Designing a minibinder against a Shewanella CesT-family chaperone

The target is a Shewanella protein of the Tir chaperone (CesT) family, and the sequence used here may be just one domain of it.

Target sequence: MKNKKFTLLMMEFTQLVQGSSLLLDENHALLCDFDEMSCRIEDGVRVGLNDSILIMISMGGGPFQSEVALRINADFSLSSDGYIAQFQSEEYFFVRGIPLPEHPQALLKTLSNTLDIAKTLKQELSLHVAN

The starting binder has 80 residues: MKELKSLDDINYEELYEIFDGSKEDIEIIVRQTAWAINQGMSLDEAISNVMFIMEHLYDLSDEDKAKVKALTTLIYNYLQ

Folding the sequences together gives this model.
Amino acid sequence: MKNKKFTLLMMEFTQLVQGSSLLLDENHALLCDFDEMSCRIEDGVRVGLNDSILIMISMGGGPFQSEVALRINADFSLSSDGYIAQFQSEEYFFVRGIPLPEHPQALLKTLSNTLDIAKTLKQELSLHVAN
Amino acid sequence: MKELKSLDDINYEELYEIFDGSKEDIEIIVRQTAWAINQGMSLDEAISNVMFIMEHLYDLSDEDKAKVKALTTLIYNYLQ
């Protein structure tokens, strides 16, 4: 079943930033790159979040320490309303769940802010790596 | 030189009565037609763009496709 509002938002977002056709993967997620960081945007319904999206920014695979990530997650001045996670790979993501943006410009604004946070958190993770 | 009218000037209530479709769908088609014009698309290109969007949102019958084409054409000509 397609989520019409999510699909329309992704198509209009692609028009705003790329001017090209929308490419959703097998899980109906938009994959894109901004500032050399891989971004994944998906409908929150897959994880039980209604009228929401998940933004996931790759921060790479390390060598980061998971204990540092947990401490960053507890510091709202650093992580804001998101969190650092690993899923089934060694890759670290900054994850944010937000209400479905009203229009593509709002998504771009939120995505830009999320990218800035992820860059800062990647730097914090890098300061605490083992030599 | 093209004179584009504002989307705020469109009388949507008249469009809803003329095109027996959902209010939301009519607004999508108007917005997408305006976008296509701003990209410099021809009428045929604008119809293709709007049809692409609508086909990703719905399973369109041939009757539905004819309505999308007709509304796109009307709005394209209005905004010129």

The site comprises target residues K4, T7, L8, M11, E12 and Q15, which lie in helix, and loop residues G19, S20, S21 and L23. The binder faces it with its second and third helices. All structures and binding outcomes here are computational predictions, and none has been measured by experiment. Every edit is in the binder, and each mutant is made from and compared with the running best, initially the starting design.

1. Q32K replaces a helix 2 glutamine that hydrogen bonds to target E12 and Q15. The modelled interaction gets much weaker, and no reliable bound arrangement emerges. Lysine might seem a natural partner for E12, but it only donates hydrogen bonds, whereas the glutamine amide both donates and accepts. That versatility and a shorter reach probably suit this pair of partners.

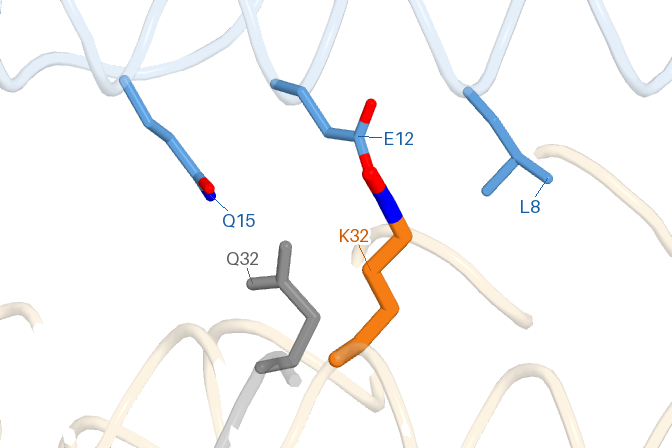
Q32K is shown with target L8, E12 and Q15, with the old side chain in gray, the new one in orange and target residues in blue. Dashes in these pictures mark polar contacts in a single prediction; the text follows the consensus of the predictions, so the two can differ.

2. E24P changes a helix 2 glutamate that only grazes target K4. The edit is computed to be unfavorable. P24 makes no lasting contact with the target. Proline removes a negative charge near the lysine and constrains the helical backbone, and either effect could be responsible.

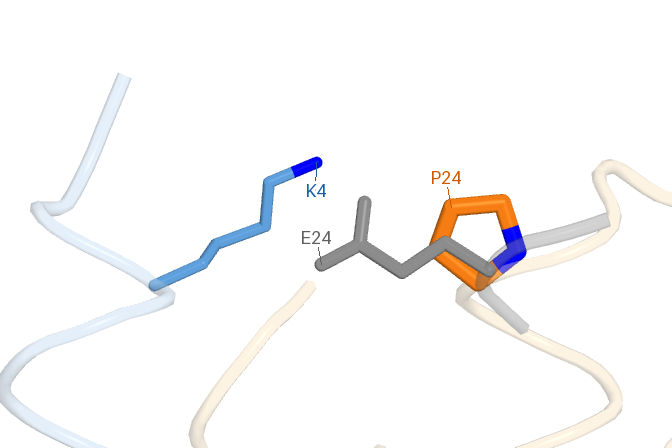
E24P is shown with target K4.

3. This mutant combines E24T, I28T, L57W and Y58F. E24 grazes target K4, I28 rests on target L8, L57 in helix 3 lies against target K4, T7 and L8, and Y58 in the following loop both touches and hydrogen bonds to K4. The combination is computed to be strongly unfavorable, with no dependable placement of the binder. Lost nonpolar contact at 28, crowding at 57 and the missing hydroxyl at 58 are all plausible causes.

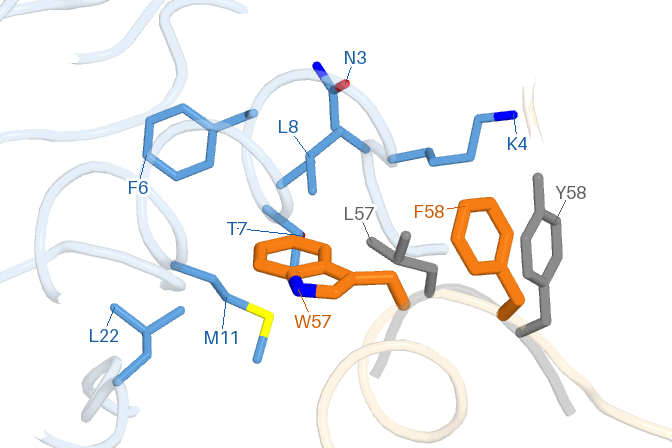
L57W and Y58F are overlaid on the earlier design's pose, near target K4, T7, L8 and M11.

4. E24I and L57Y alter the glutamate beside target K4 and the leucine against target K4, T7 and L8. The modelled interaction weakens greatly, and the binding mode becomes uncertain. An aromatic ring may fit poorly in the space leucine fills, although E24I could share the blame.

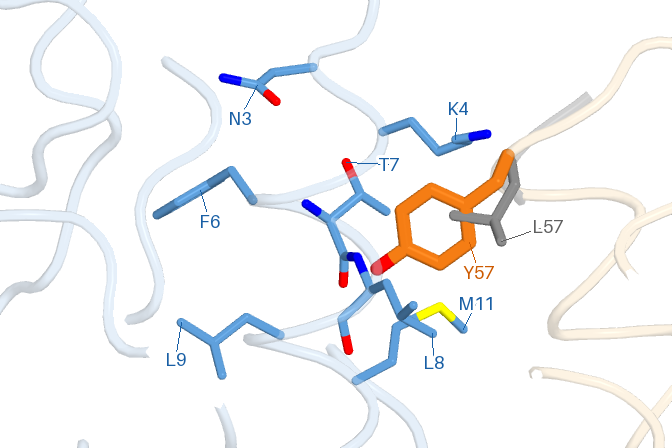
L57Y is overlaid on the earlier design's pose, near target K4, T7 and L8.

5. D9K, I53F, E55S and H56Q come together. Loop residue D9 and helix 3 residue E55 have no stable target contacts. I53 and H56, also in helix 3, touch target M11, and H56 makes a backbone hydrogen bond with target K2. The modelled interaction gets stronger, and this mutant becomes the running best. F53 spans target L8, M11 and E12, S55 gains a backbone hydrogen bond with K2, Q56 keeps the histidine's contacts, and K9 stays out of contact. Broader coverage by the phenyl ring is an attractive explanation, but no edit is isolated.

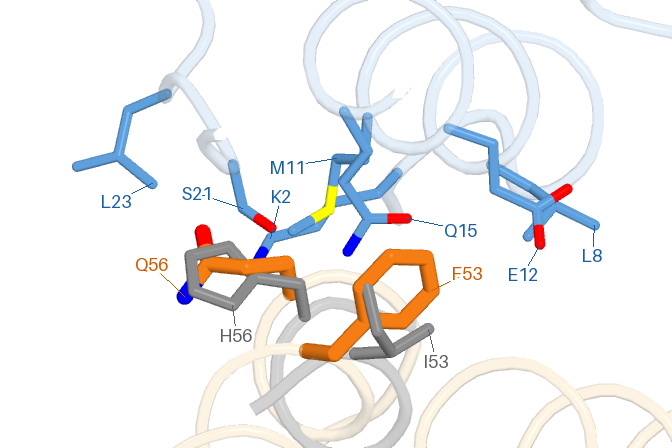
I53F and H56Q are shown with target K2, L8, M11 and E12.

6. W35S replaces a helix 2 tryptophan that lies over target Q15 and G19. The edit is computed to be highly unfavorable, leaving no credible docked structure. The broad indole probably covers the place where the target's helix gives way to loop, a surface that serine is too small to reach.

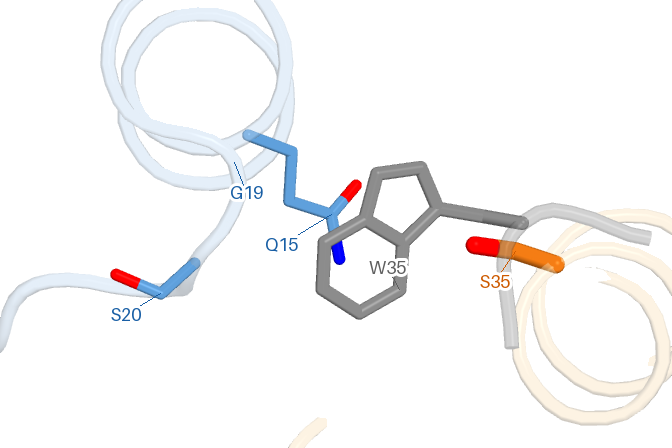
W35S is shown with target Q15, G19 and S20.

7. R31Y and F52Y change a helix 2 arginine that forms a salt bridge with target E12 and a helix 3 phenylalanine that brushes target M11 and S21. The modelled interaction is far weaker, and the binder's position is unresolved. Tyrosine cannot supply the arginine's charge, which may be enough to explain this, but the added hydroxyl at 52 is not tested separately.

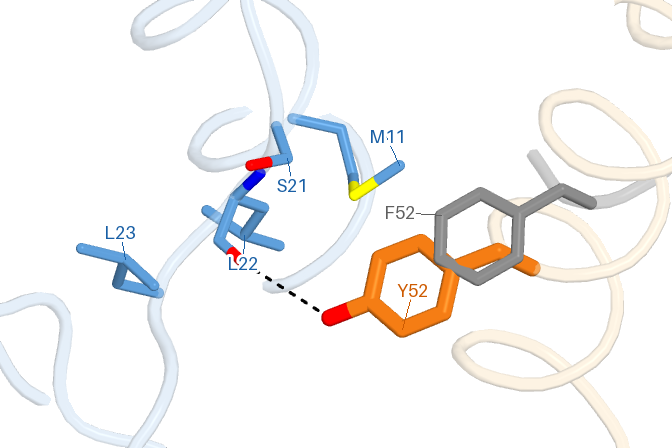
F52Y is shown with target M11, S21 and L23.

8. Q32E and Y58L replace the glutamine bonded to target E12 and Q15 and the tyrosine bonded to target K4. The pair is computed to be unfavorable. E32 still hydrogen bonds to Q15 but puts a negative charge close to E12. L58 only skims K4, while binder L57 gains contact with it. Charge repulsion and the lost hydrogen bond to K4 may both contribute.

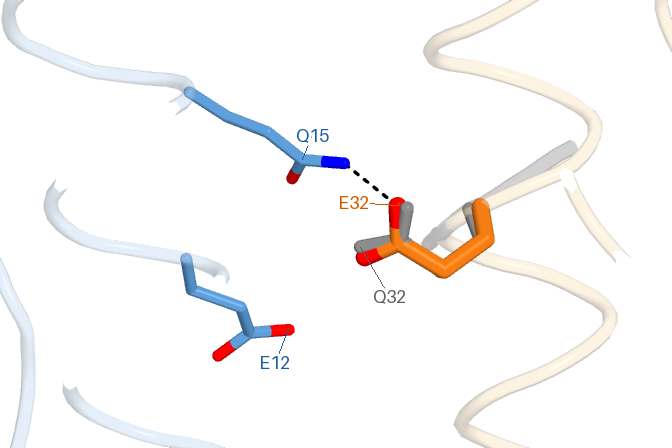
Q32E is shown with target E12 and Q15.

9. Y58Q changes only the loop tyrosine, which leans on target K4 and hydrogen bonds to it. The edit is computed to be favorable and joins the running best. Q58 keeps the hydrogen bond, and binder L57 gains contact with K4, although binder E24 loses a salt bridge to that lysine. Position 58 appears to need a hydrogen-bonding group more than a ring, which fits the earlier phenylalanine and leucine mutants. The contacts do not fully explain the gain.

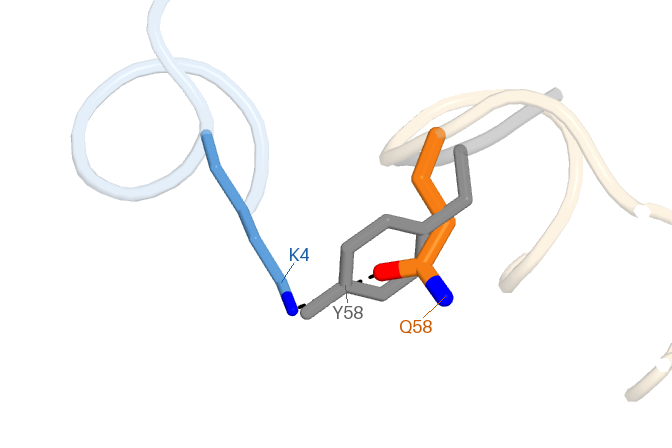
Y58Q is shown with target K4.

10. The edits are E24K, D25Y, W35F and Q56M. E24 lightly touches target K4 and L8, its helix 2 neighbor D25 forms a salt bridge with K4, W35 covers target Q15, and Q56 meets target M11. The modelled interaction gets much weaker, with no trustworthy bound structure. Removing two acids and adding a lysine near K4 probably hurts, and the smaller ring at 35 may add to the loss.

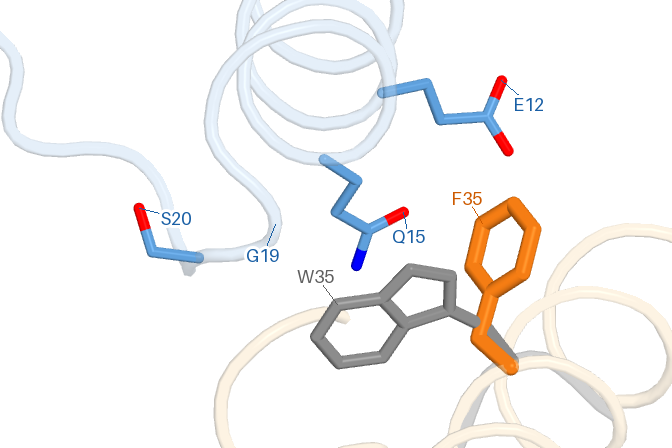
W35F is overlaid on the earlier design's pose, near target Q15, G19 and S20.

11. E24K is now combined with Q39T, F53Y and Q56N. E24 skims target K4 and L8, Q39 in helix 2 skims target G19, F53 spans target L8, M11 and E12, and Q56 touches M11. The set is computed to be strongly unfavorable, and the model cannot place the binder reliably. A positive charge near K4 or a hydroxyl on the largely nonpolar patch under 53 could be at fault, but the effects cannot be separated.

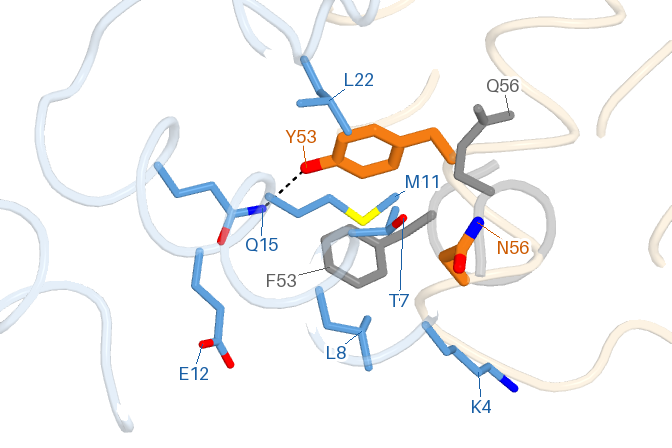
F53Y and Q56N are shown with target L8, M11 and E12.

12. F52H, F53M, Q56A and L57I all fall in helix 3. The original residues respectively brush target S21, span target L8, M11 and E12, touch M11, and lie against target K4, T7 and L8. The modelled interaction weakens sharply. H52 has no persistent contact and M53 reaches only M11, while A56 and I57 keep their predecessors' partners. Reduced coverage at 53 is a likely contributor, consistent with mutant 5.

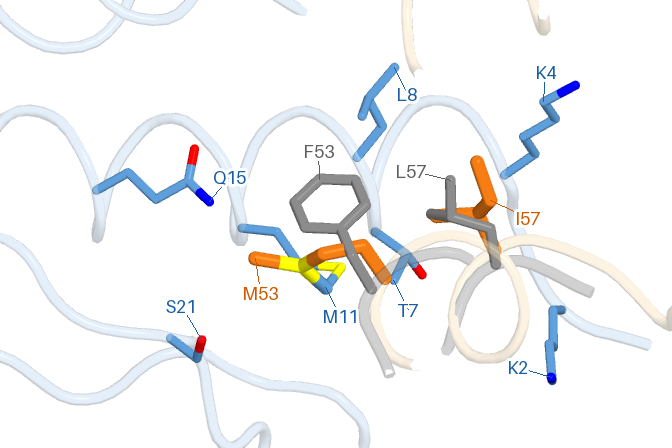
L57I and F53M are shown with target K4, T7, L8 and M11.

13. This mutant carries D25E, R31M, F52Y and L57Y. D25 and R31 form salt bridges with target K4 and E12 respectively, F52 brushes target S21, and L57 sits against target K4, T7 and L8. The computed effect is very unfavorable, and no clear binding mode remains. Losing the charge at 31 and enlarging 57 both echo earlier mutants, though neither is isolated here.

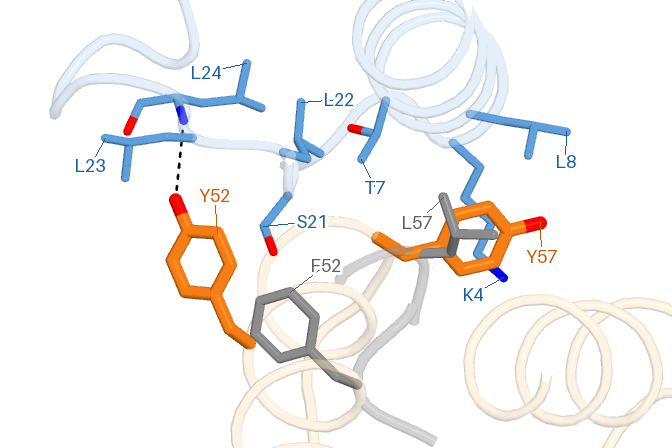
L57Y and F52Y are shown with target K4, T7, L8, S21 and L23.

14. L57Q alone replaces the leucine against target K4, T7 and L8. The modelled interaction gets far weaker, without a convincing docked arrangement. Glutamine is similar in size, so polarity is the likely problem. The lysine's carbon chain, the threonine's methyl group and L8 offer a greasy surface that suits an amide poorly.

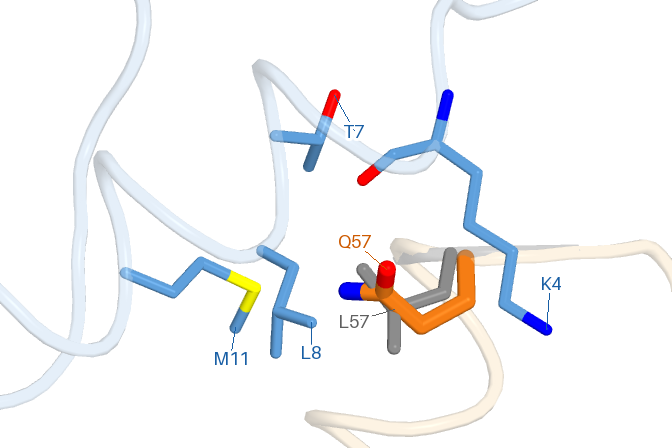
L57Q is overlaid on the earlier design's pose, near target K4, T7, L8 and M11.

15. R31F replaces only the arginine paired with target E12. This is computed to be strongly unfavorable. F31 finds no stable target contact, and binder F53 loses its contact with E12 too. The salt bridge probably anchors this part of the interface, in agreement with the tyrosine and methionine mutants at 31.

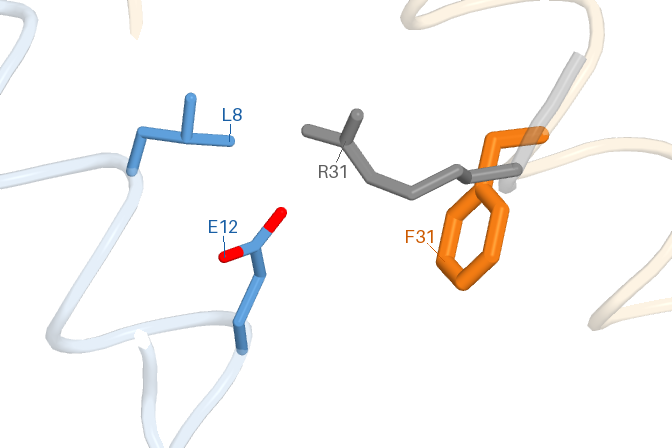
R31F is shown with target L8 and E12.

16. S55E restores the starting glutamate in place of a helix 3 serine that now only grazes target K2. The modelled interaction is essentially unchanged, and the running best keeps S55. E55 makes no lasting contact. The position seems peripheral, suggesting that E55S contributed little to mutant 5.

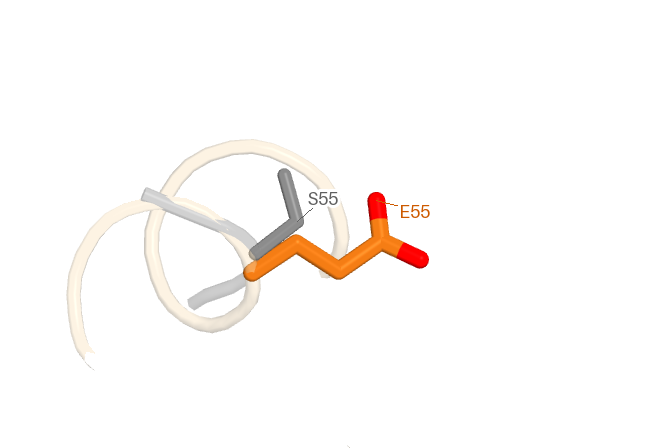
S55E is shown, with no target residue close enough to be drawn.

17. I18K and F52W change a helix 1 isoleucine with no stable target contact and the phenylalanine brushing target S21. The modelled interaction gets stronger, and both edits enter the running best. K18 remains out of contact, while W52 lies against target M11, S21 and L23. The larger indole probably bridges the target's helix and loop, although an indirect effect of I18K cannot be excluded.

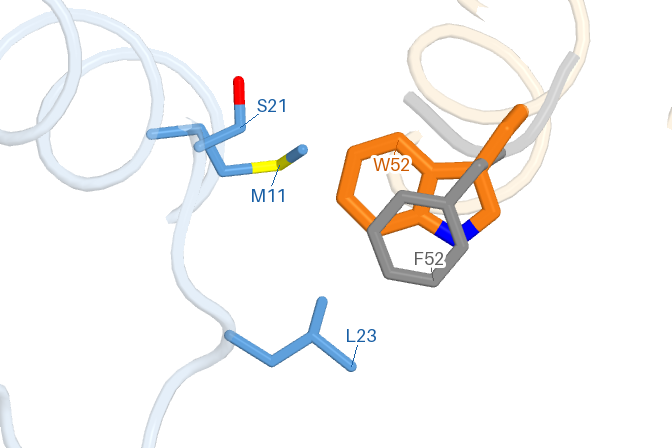
F52W is shown with target M11, S21 and L23.

Mutant 17 is the best design overall, carrying D9K, I18K, F52W, I53F, E55S, H56Q and Y58Q. Its modelled interaction is much stronger than that of the starting design, and its interface is predicted with confidence.

Final sequence: MKELKSLDKINYEELYEKFDGSKEDIEIIVRQTAWAINQGMSLDEAISNVMWFMSQLQDLSDEDKAKVKALTTLIYNYLQ

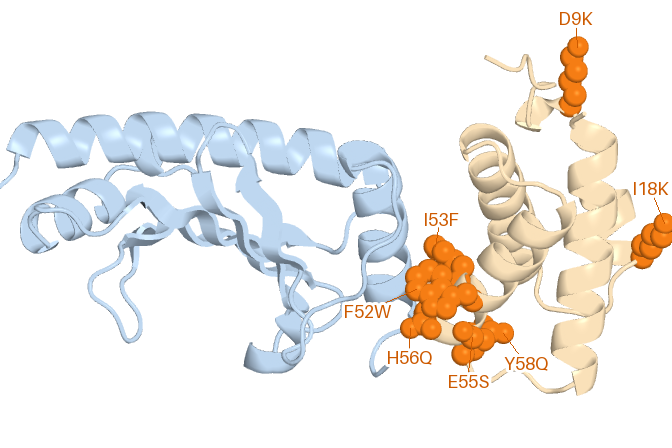
The final complex has the target in pale blue and the binder in pale orange, with side chains that differ from the start as orange spheres.

The predictions favor a nonpolar center with well-matched polar contacts around it. On binder helix 3, they favor leucine at 57 against target K4, T7 and L8, phenylalanine at 53 across L8, M11 and E12, and tryptophan at 52 reaching M11, S21 and L23. Q56 adds contact with M11 and L23. The support for 52, 53 and 56 comes only from combined edits. On helix 2, I28 covers target L8, and a broad ring at 35 covers Q15 and S20.

Among polar contacts, the models prefer arginine at 31 for target E12 and a neutral amide at 32 for E12 and Q15. Target K4 is met by an acid at 25 and a hydrogen-bonding glutamine at 58. Single edits argue against lysine at 32, serine at 35, glutamine at 57, phenylalanine at 31 and proline at 24. Combined edits suggest, less firmly, avoiding aromatic rings at 57, an acid facing target E12 and added positive charge near target K4.